Student: The target is a GNAT-family N-acetylglutamate synthase from Thermoactinomycetaceae, or possibly one domain of it: MVIVRRAKPEDQGEIERLLREASLDDDGVDKHLEHFFVVEIPPADDETAQMVGAAGMEIYESCALLRSLVVARASWNGEVSWKLMQILLSYAEHLDLEEVYLFANGASPWLQEIGFESVSFDQLPDEIQELPHVDQLKDKGSPLVFRRESCLYH

The starting design is a 92-residue minibinder: SREEVERSIEELKELLDRIIEEASSLEKPKTYRFEIDVSGASDEELKKLFLRLGYIYVKYWEKFEEKYGSDRDLAFDDELEDGKIKIYILVR

Predicted starting complex, target first:
Amino acid sequence: MVIVRRAKPEDQGEIERLLREASLDDDGVDKHLEHFFVVEIPPADDETAQMVGAAGMEIYESCALLRSLVVARASWNGEVSWKLMQILLSYAEHLDLEEVYLFANGASPWLQEIGFESVSFDQLPDEIQELPHVDQLKDKGSPLVFRRESCLYH
Amino acid sequence: SREEVERSIEELKELLDRIIEEASSLEKPKTYRFEIDVSGASDEELKKLFLRLGYIYVKYWEKFEEKYGSDRDLAFDDELEDGKIKIYILVR
């Protein structure tokens, strides 16, 4: 059984560790931690809970940039990624966001099935284009957008 | 049926309201279980229902945090098995 919960301040170090193990940028986690979610295996007996996934978003006015979607290698089966993505999109709807952006390497069929579509970098909000780490994002993938009214869930 | 699913959603919300009230006196972690009968639902209907459940989880995380801050934790898992969505709610 895995459980999903909101990230707490004490989770910052473990989230950053997962990101580093996945060779992902761990900068800015502290600034956006309130918009992060984690997936855990609940502890057995007196053991510490094991974090097996994390994801969050940076919010800019009416839109967000999804960042740091990471799943521990032992849990690579798609289910944890799907749970995190569904929660993030539900969270964006709860916050009344109009658009959710991410950068992905290669067109993933599951992202397209969810409702993400390709956009050019020039179509991104200025706030995202001007991020200090934007060159790292462009190196790792191409921008995709999920628009509130284009969801297959409507 | 669609009417049964809607009733189950309202019962889930009533349970979550009770969990939020009850958590103030909780001395050790407690797991609650809930089921929604979705026999006969199409794949499209199930996808919409899971998104709807995600919205409920986010709304109740907000309510829970408003009352308990970081002092307590609310966590969810769900799975589809044998025509039922099984929901696990952990409070600690």
């Amino acid at each position: 059984m895995v459980i999903v919960r909101r990230a707490k301040p004490e989770d910052q170090g473990e989230i950053e560790r997962l990101l580093r193990e996945a060779s992902l940028d761990d900068d800015g986690v502290d600034k956006h931690l309130e918009h992060f979610f984690v997936v855990e295996i609940p502890p057995a007996d007196d053991e510490t809970a094991q974090m097996v996934g994390a994801a969050g978003m940076e919010i800019y006015e009416s839109c967000a940039l999804l960042r740091s979607l990471v799943v521990a290698r032992a849990s690579w089966n798609g289910e944890v990624s799907w749970k995190l993505m569904q929660i993030l999109l539900s969270y964006a709807e709860h916050l009344d966001l109009e658009e959710v952006y991410l950068f992905a390497n290669g067109a993933s069929p599951w992202l397209q099935e969810i409702g993400f579509e390709s956009v050019s970098f020039d179509q991104l909000p200025d706030e995202i284009q001007e991020l200090p780490h934007v060159d790292q994002l462009k190196d790792k993938g191409s921008p995709l957008v999920f628009r509130r009214e284009s969801c297959l869930y409507h | 049926s669609r009417e049964e699913v809607e009733r189950s959603i309202e019962e889930l919300k009533e349970l979550l309201d009770r969990i939020i009230e009850e958590a103030s006196s909780l001395e050790k972690p407690k797991t609650y279980r809930f089921e929604i009968d979705v026999s006969g639902a199409s794949d499209e209907e199930l996808k919409k229902l899971f998104l709807r459940l995600g919205y409920i989880y986010v709304k109740y995380w907000e309510k829970f945090e408003e009352k308990y801050g970081s002092d307590r934790d609310l966590a969810f898992d769900d799975e589809l098995e044998d025509g039922k969505i099984k929901i696990y709610i952990l409070v600690r």

Where do they meet?

Tutor: The binder's second helix lies against the target helix bearing Ser90 and His94. Its second strand runs beside the target's N-terminal strand, with a backbone hydrogen bond from binder Phe76 to target Val4. All structures and binding outcomes here are computed, not measured.

Student: Should the binder substitution W61L be avoided?

Tutor: Yes, predicted binding drops. From the second helix, Trp61 packs against target Val4, Arg5, Arg6, Phe37 and Ile87. Leucine reaches only Arg6, probably because it is too small to span this partly hydrophobic patch. Trp61 stays.

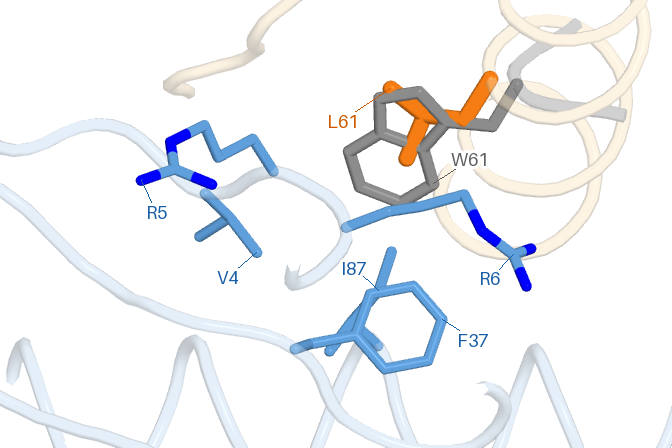
W61L beside target Val4, Arg5, Arg6, Phe37 and Ile87, with the old side chain gray, the new one orange and target residues blue. Here and below, any dashes link polar atoms that lie close in one sampled model; some don't hold up in repeat predictions, and the text doesn't count them.

Student: True or false: L51P binds about as well as the starting design?

Tutor: False; it is predicted to bind better. Leu51, in the same helix, makes a backbone hydrogen bond to target Ser90, whereas proline only grazes Gln86 and Ser90. These contacts don't explain the gain, but Pro51 is carried forward.

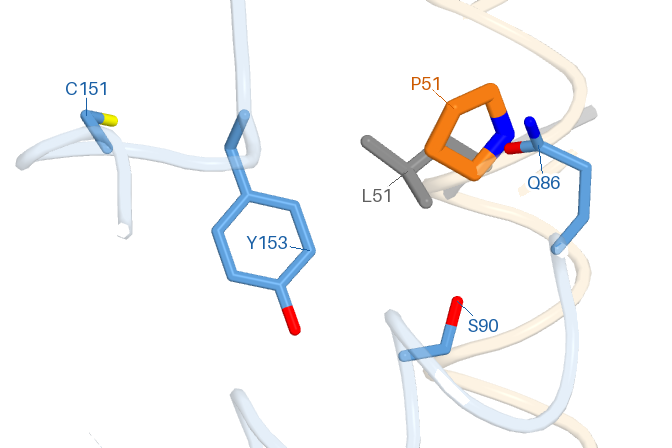
L51P with target Gln86, Ser90, Cys151 and Tyr153.

Student: Would R52Q be a gain or a loss?

Tutor: Neither, in the prediction. Arg52 has no lasting contact, and glutamine merely brushes target Tyr153, so little changes. Arg52 stays.

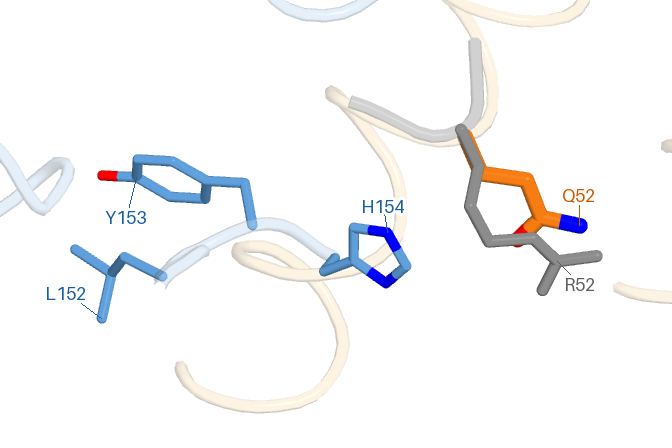
R52Q with target Leu152, Tyr153 and His154.

Student: Does D77E raise, lower or preserve binding?

Tutor: It lowers predicted binding. On the second strand, both acids pack against target Val2 and Ile3 and form a salt bridge with Lys83. Glutamate also reaches Met1, so the contacts leave the loss unexplained. Asp77 stays.

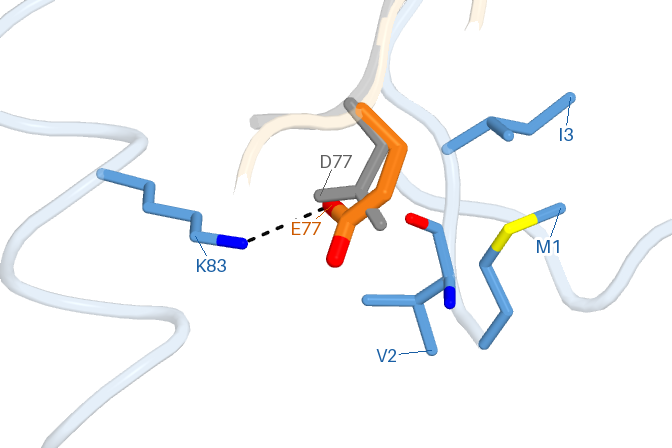
D77E with target Met1, Val2, Ile3 and Lys83.

Student: Should we avoid P51L, W61F and A75E together?

Tutor: Yes, predicted binding falls sharply, and no reliable pose emerges. Phenylalanine offers less surface than Trp61, and glutamate puts a charge where the strand's Ala75 meets hydrophobic target Ile3. Either could matter, but this step cannot separate the substitutions. None is kept.

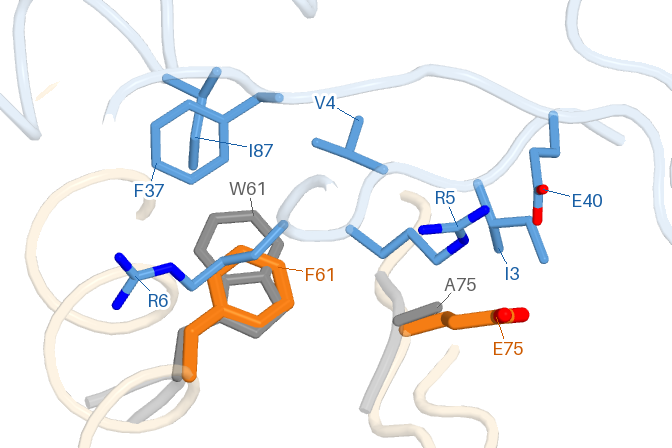
W61F and A75E with target Ile3, Val4, Arg5, Arg6, Phe37, Glu40 and Ile87.

Student: Is it true that a variant with F50Y, E65D and L74I matches the best design so far?

Tutor: No, it is expected to bind worse. Position 50 makes no stable contact either way, and position 74 still just skims target Val4 and Arg5. In the helix, Asp65 keeps Glu65's salt bridge to target Arg6 but loses the packing against it. That may contribute, though it isn't isolated. All three are dropped.

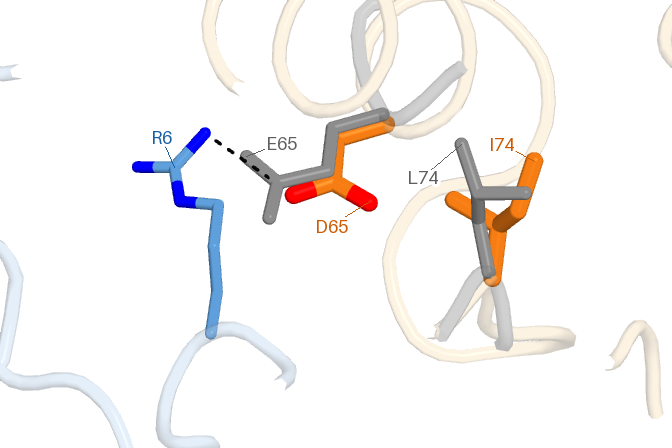
E65D and L74I with target Arg6.

Student: Is V58H a gain or a loss?

Tutor: A predicted gain, and it is kept. Val58, in the second helix, packs against target Ser90, Tyr91 and His94. Histidine retains those, reaches Phe37 and Ile87, and hydrogen-bonds to Ser90 and the backbone of Ile87 and Tyr91. Its ring seems to suit a site with both aromatic and polar groups.

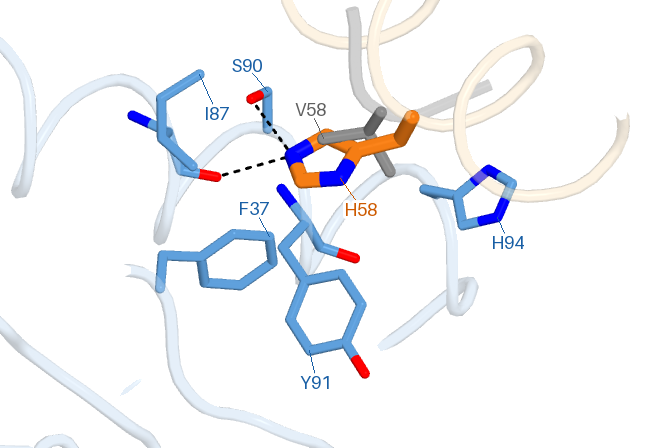
V58H with target Phe37, Ile87, Ser90, Tyr91 and His94.

Student: What do Y55S, A75Q and F76E together do to binding?

Tutor: They lower it greatly in the prediction, leaving no dependable pose. Serine removes the helix's Tyr55 ring from target Glu93, His94 and His154. The other substitutions alter Ala75, against target Ile3, and Phe76, which pairs with target Val4. The blame can't be apportioned, and none is kept.

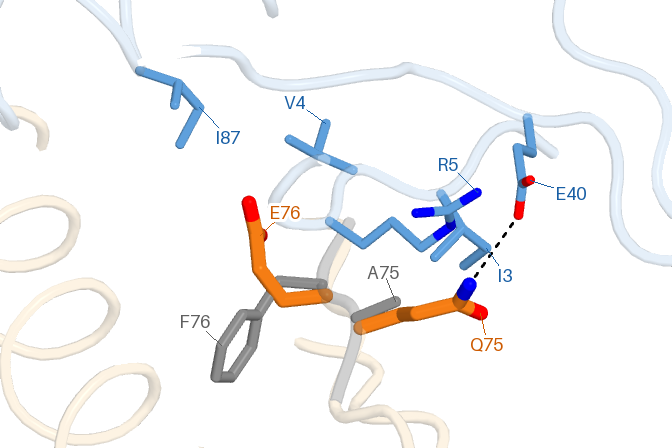
A75Q and F76E with target Ile3, Val4, Arg5, Glu40 and Ile87.

Student: Should K48M, F50V and A75E be avoided as a set?

Tutor: Yes, modelled binding collapses and the pose is uncertain. Lys48 hardly reaches target Leu152, and Phe50 has no consistent contact. Losing Ala75's fit against target Ile3 is therefore a plausible cause, but unproven. The set is discarded.

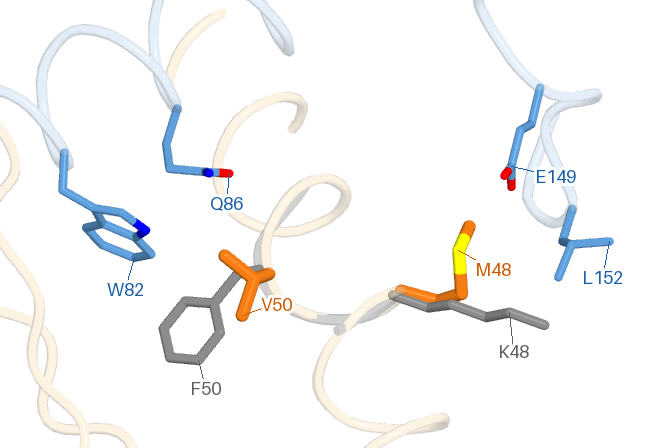
F50V and K48M laid onto the earlier design's pose, with target Trp82, Gln86, Glu149 and Leu152.

Student: True or false: E65S, D73E and F76M together leave binding about equal?

Tutor: False; predicted binding is far worse, with no trustworthy pose. Serine cannot replace Glu65's salt bridge to target Arg6. Asp73, which pairs with target Lys8, and the strand-pairing Phe76 change too, so the cause is unresolved. We keep none.

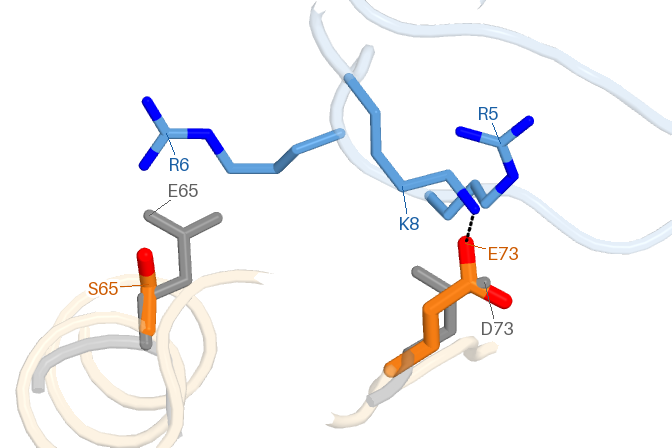
D73E and E65S with target Arg5, Arg6 and Lys8.

Student: Would Y88M be a gain or a loss?

Tutor: Neither, as modelled. Both side chains pack against target Met1 from the third strand, suggesting this contact needs no aromatic ring. Tyr88 stays.

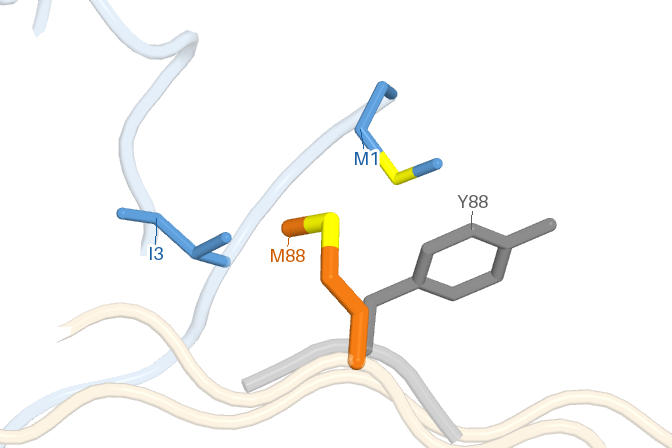
Y88M with target Met1 and Ile3.

Student: Do R52Q, H58S and E65K raise, lower or preserve binding?

Tutor: They lower predicted binding steeply, and the binder finds no convincing pose. R52Q alone was neutral earlier, so suspicion falls on the others. Serine removes the His58 ring from the target helix, and lysine puts a positive charge by target Arg6. All are discarded.

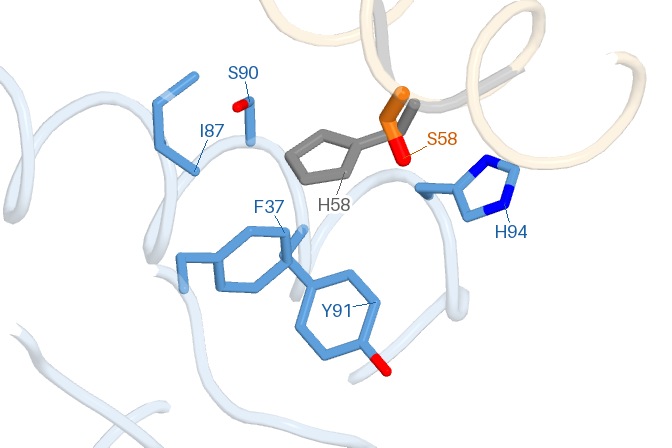
H58S laid onto the earlier design's pose, with target Phe37, Ile87, Ser90, Tyr91 and His94.

Student: Should A75I be avoided?

Tutor: Yes, this substitution alone causes a large predicted loss, without a reliable pose. Alanine packs against target Ile3, and even a hydrophobic replacement fails, suggesting there is little room. Crowding would also fit the earlier glutamate and glutamine variants. Ala75 stays.

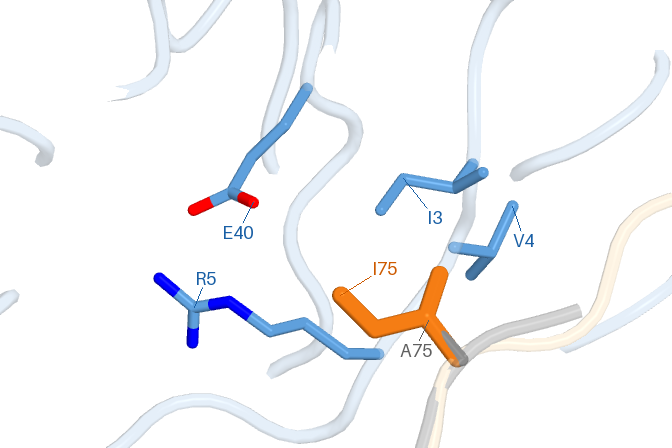
A75I laid onto the earlier design's pose, with target Ile3, Val4, Arg5 and Glu40.

Student: Is it true that R92Y binds about as well as the best design so far?

Tutor: No, it is predicted to bind far worse, and its placement is uncertain. Arg92 ends the third strand and forms a salt bridge with target Glu40. Tyrosine cannot, and that pairing apparently outweighs any repulsion from nearby target Arg5. Arg92 stays.

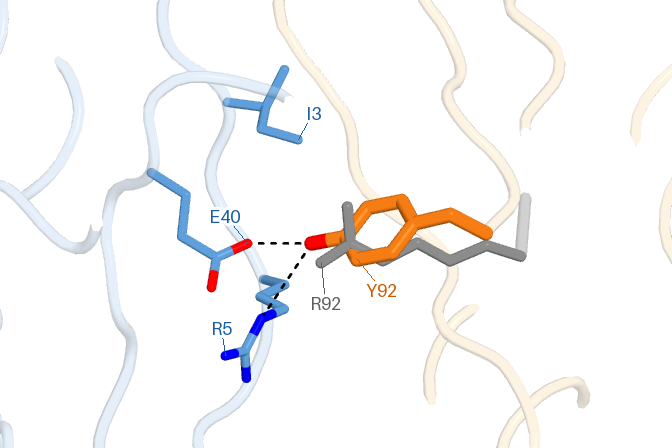
R92Y with target Ile3, Arg5 and Glu40.

Student: Are L46I, P51L and D73E together a gain or a loss?

Tutor: A predicted gain, and all are carried forward. Position 46 still makes no lasting contact. Leu51 now packs against target Gln86 and Leu89, where proline only grazed the helix. Glu73 keeps the salt bridge to target Lys8 and adds one to Arg5, despite approaching Glu40. The credit can't be divided, and since leucine lost to proline earlier, position 51 may depend on context.

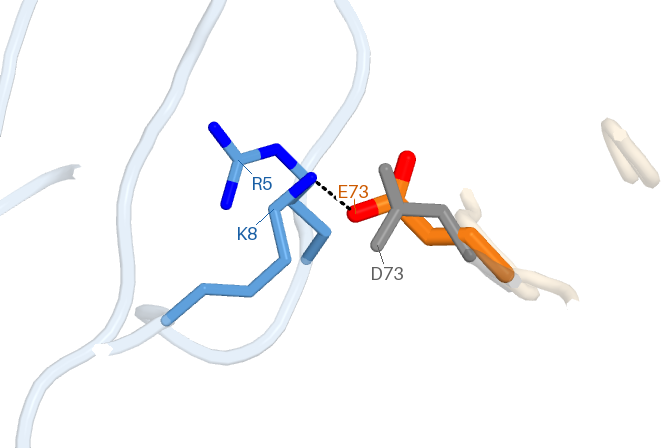
D73E with target Arg5 and Lys8.

Student: Does H58V raise, lower or preserve binding?

Tutor: It lowers predicted binding greatly. Valine still packs against target Ser90, Tyr91 and His94, but loses Phe37 and all of histidine's hydrogen bonds. The swap favors histidine in both directions, supporting the idea that its reach and polarity matter. His58 stays.

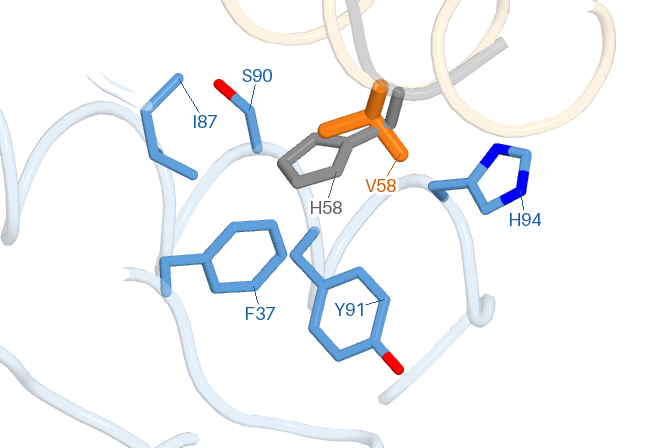
H58V with target Phe37, Ile87, Ser90, Tyr91 and His94.

Student: Should we avoid K47R, R52K and E62D together?

Tutor: No, they boost predicted binding and are kept. All lie in the second helix, where the old residues made only faint contact or none. Arg47 packs against target Ile114 and hydrogen-bonds to its backbone. Lys52 packs against target Tyr153 and bonds to the backbone of Tyr153 and His154. Asp62 forms a salt bridge with target Arg6 and a hydrogen bond with His94. Any of these could contribute.

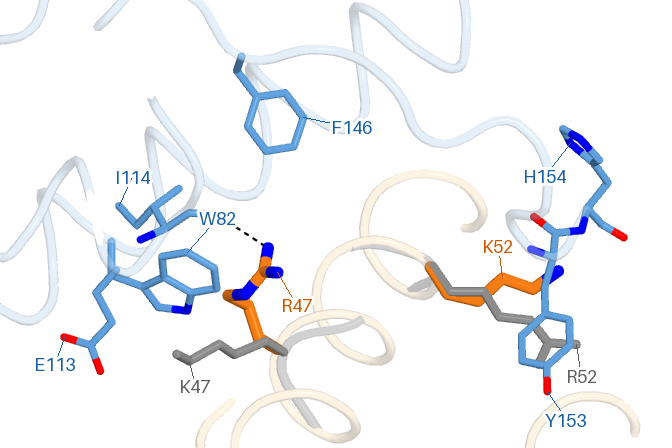
K47R and R52K with target Trp82, Glu113, Ile114, Phe146, Tyr153 and His154.

Student: Which design is best overall?

Tutor: The one carrying L46I, K47R, R52K, V58H, E62D and D73E, with leucine back at 51. It has a confidently modelled interface and is predicted to bind far better than the start: SREEVERSIEELKELLDRIIEEASSLEKPKTYRFEIDVSGASDEEIRKLFLKLGYIYHKYWDKFEEKYGSDRELAFDDELEDGKIKIYILVR

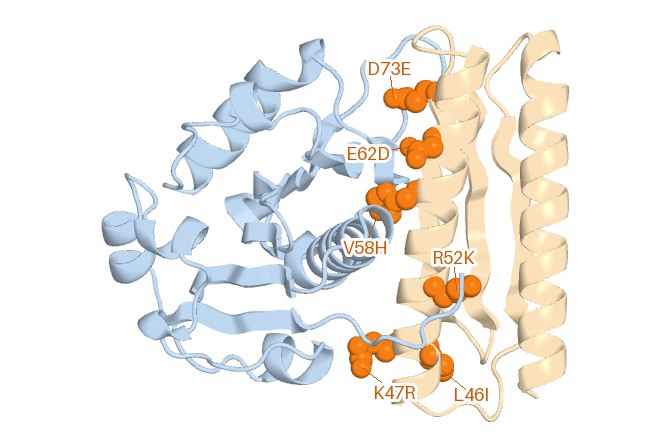
The final complex, with the target pale blue, the binder pale orange and side chains that differ from the start as orange spheres.

Student: So what does this target want from a binder?

Tutor: On the binder's helix, the predictions favor a large aromatic at 61, covering target Val4, Phe37 and Ile87, and a hydrogen-bonding histidine at 58, against target Ser90 and Tyr91. On its strands, they favor a small residue at 75, aspartate at 77 near target Lys83, and arginine at 92 for target Glu40, in designs that retain the backbone pairing at 76.

Acids at 62, 65 and 73 complement target Arg5, Arg6 and Lys8, while Arg47 and Lys52 reach target backbone groups, though that evidence comes from combined substitutions. Position 88 tolerates methionine. The predictions argue against shrinking 58 or 61, enlarging 75, lengthening 77 or removing the charge at 92.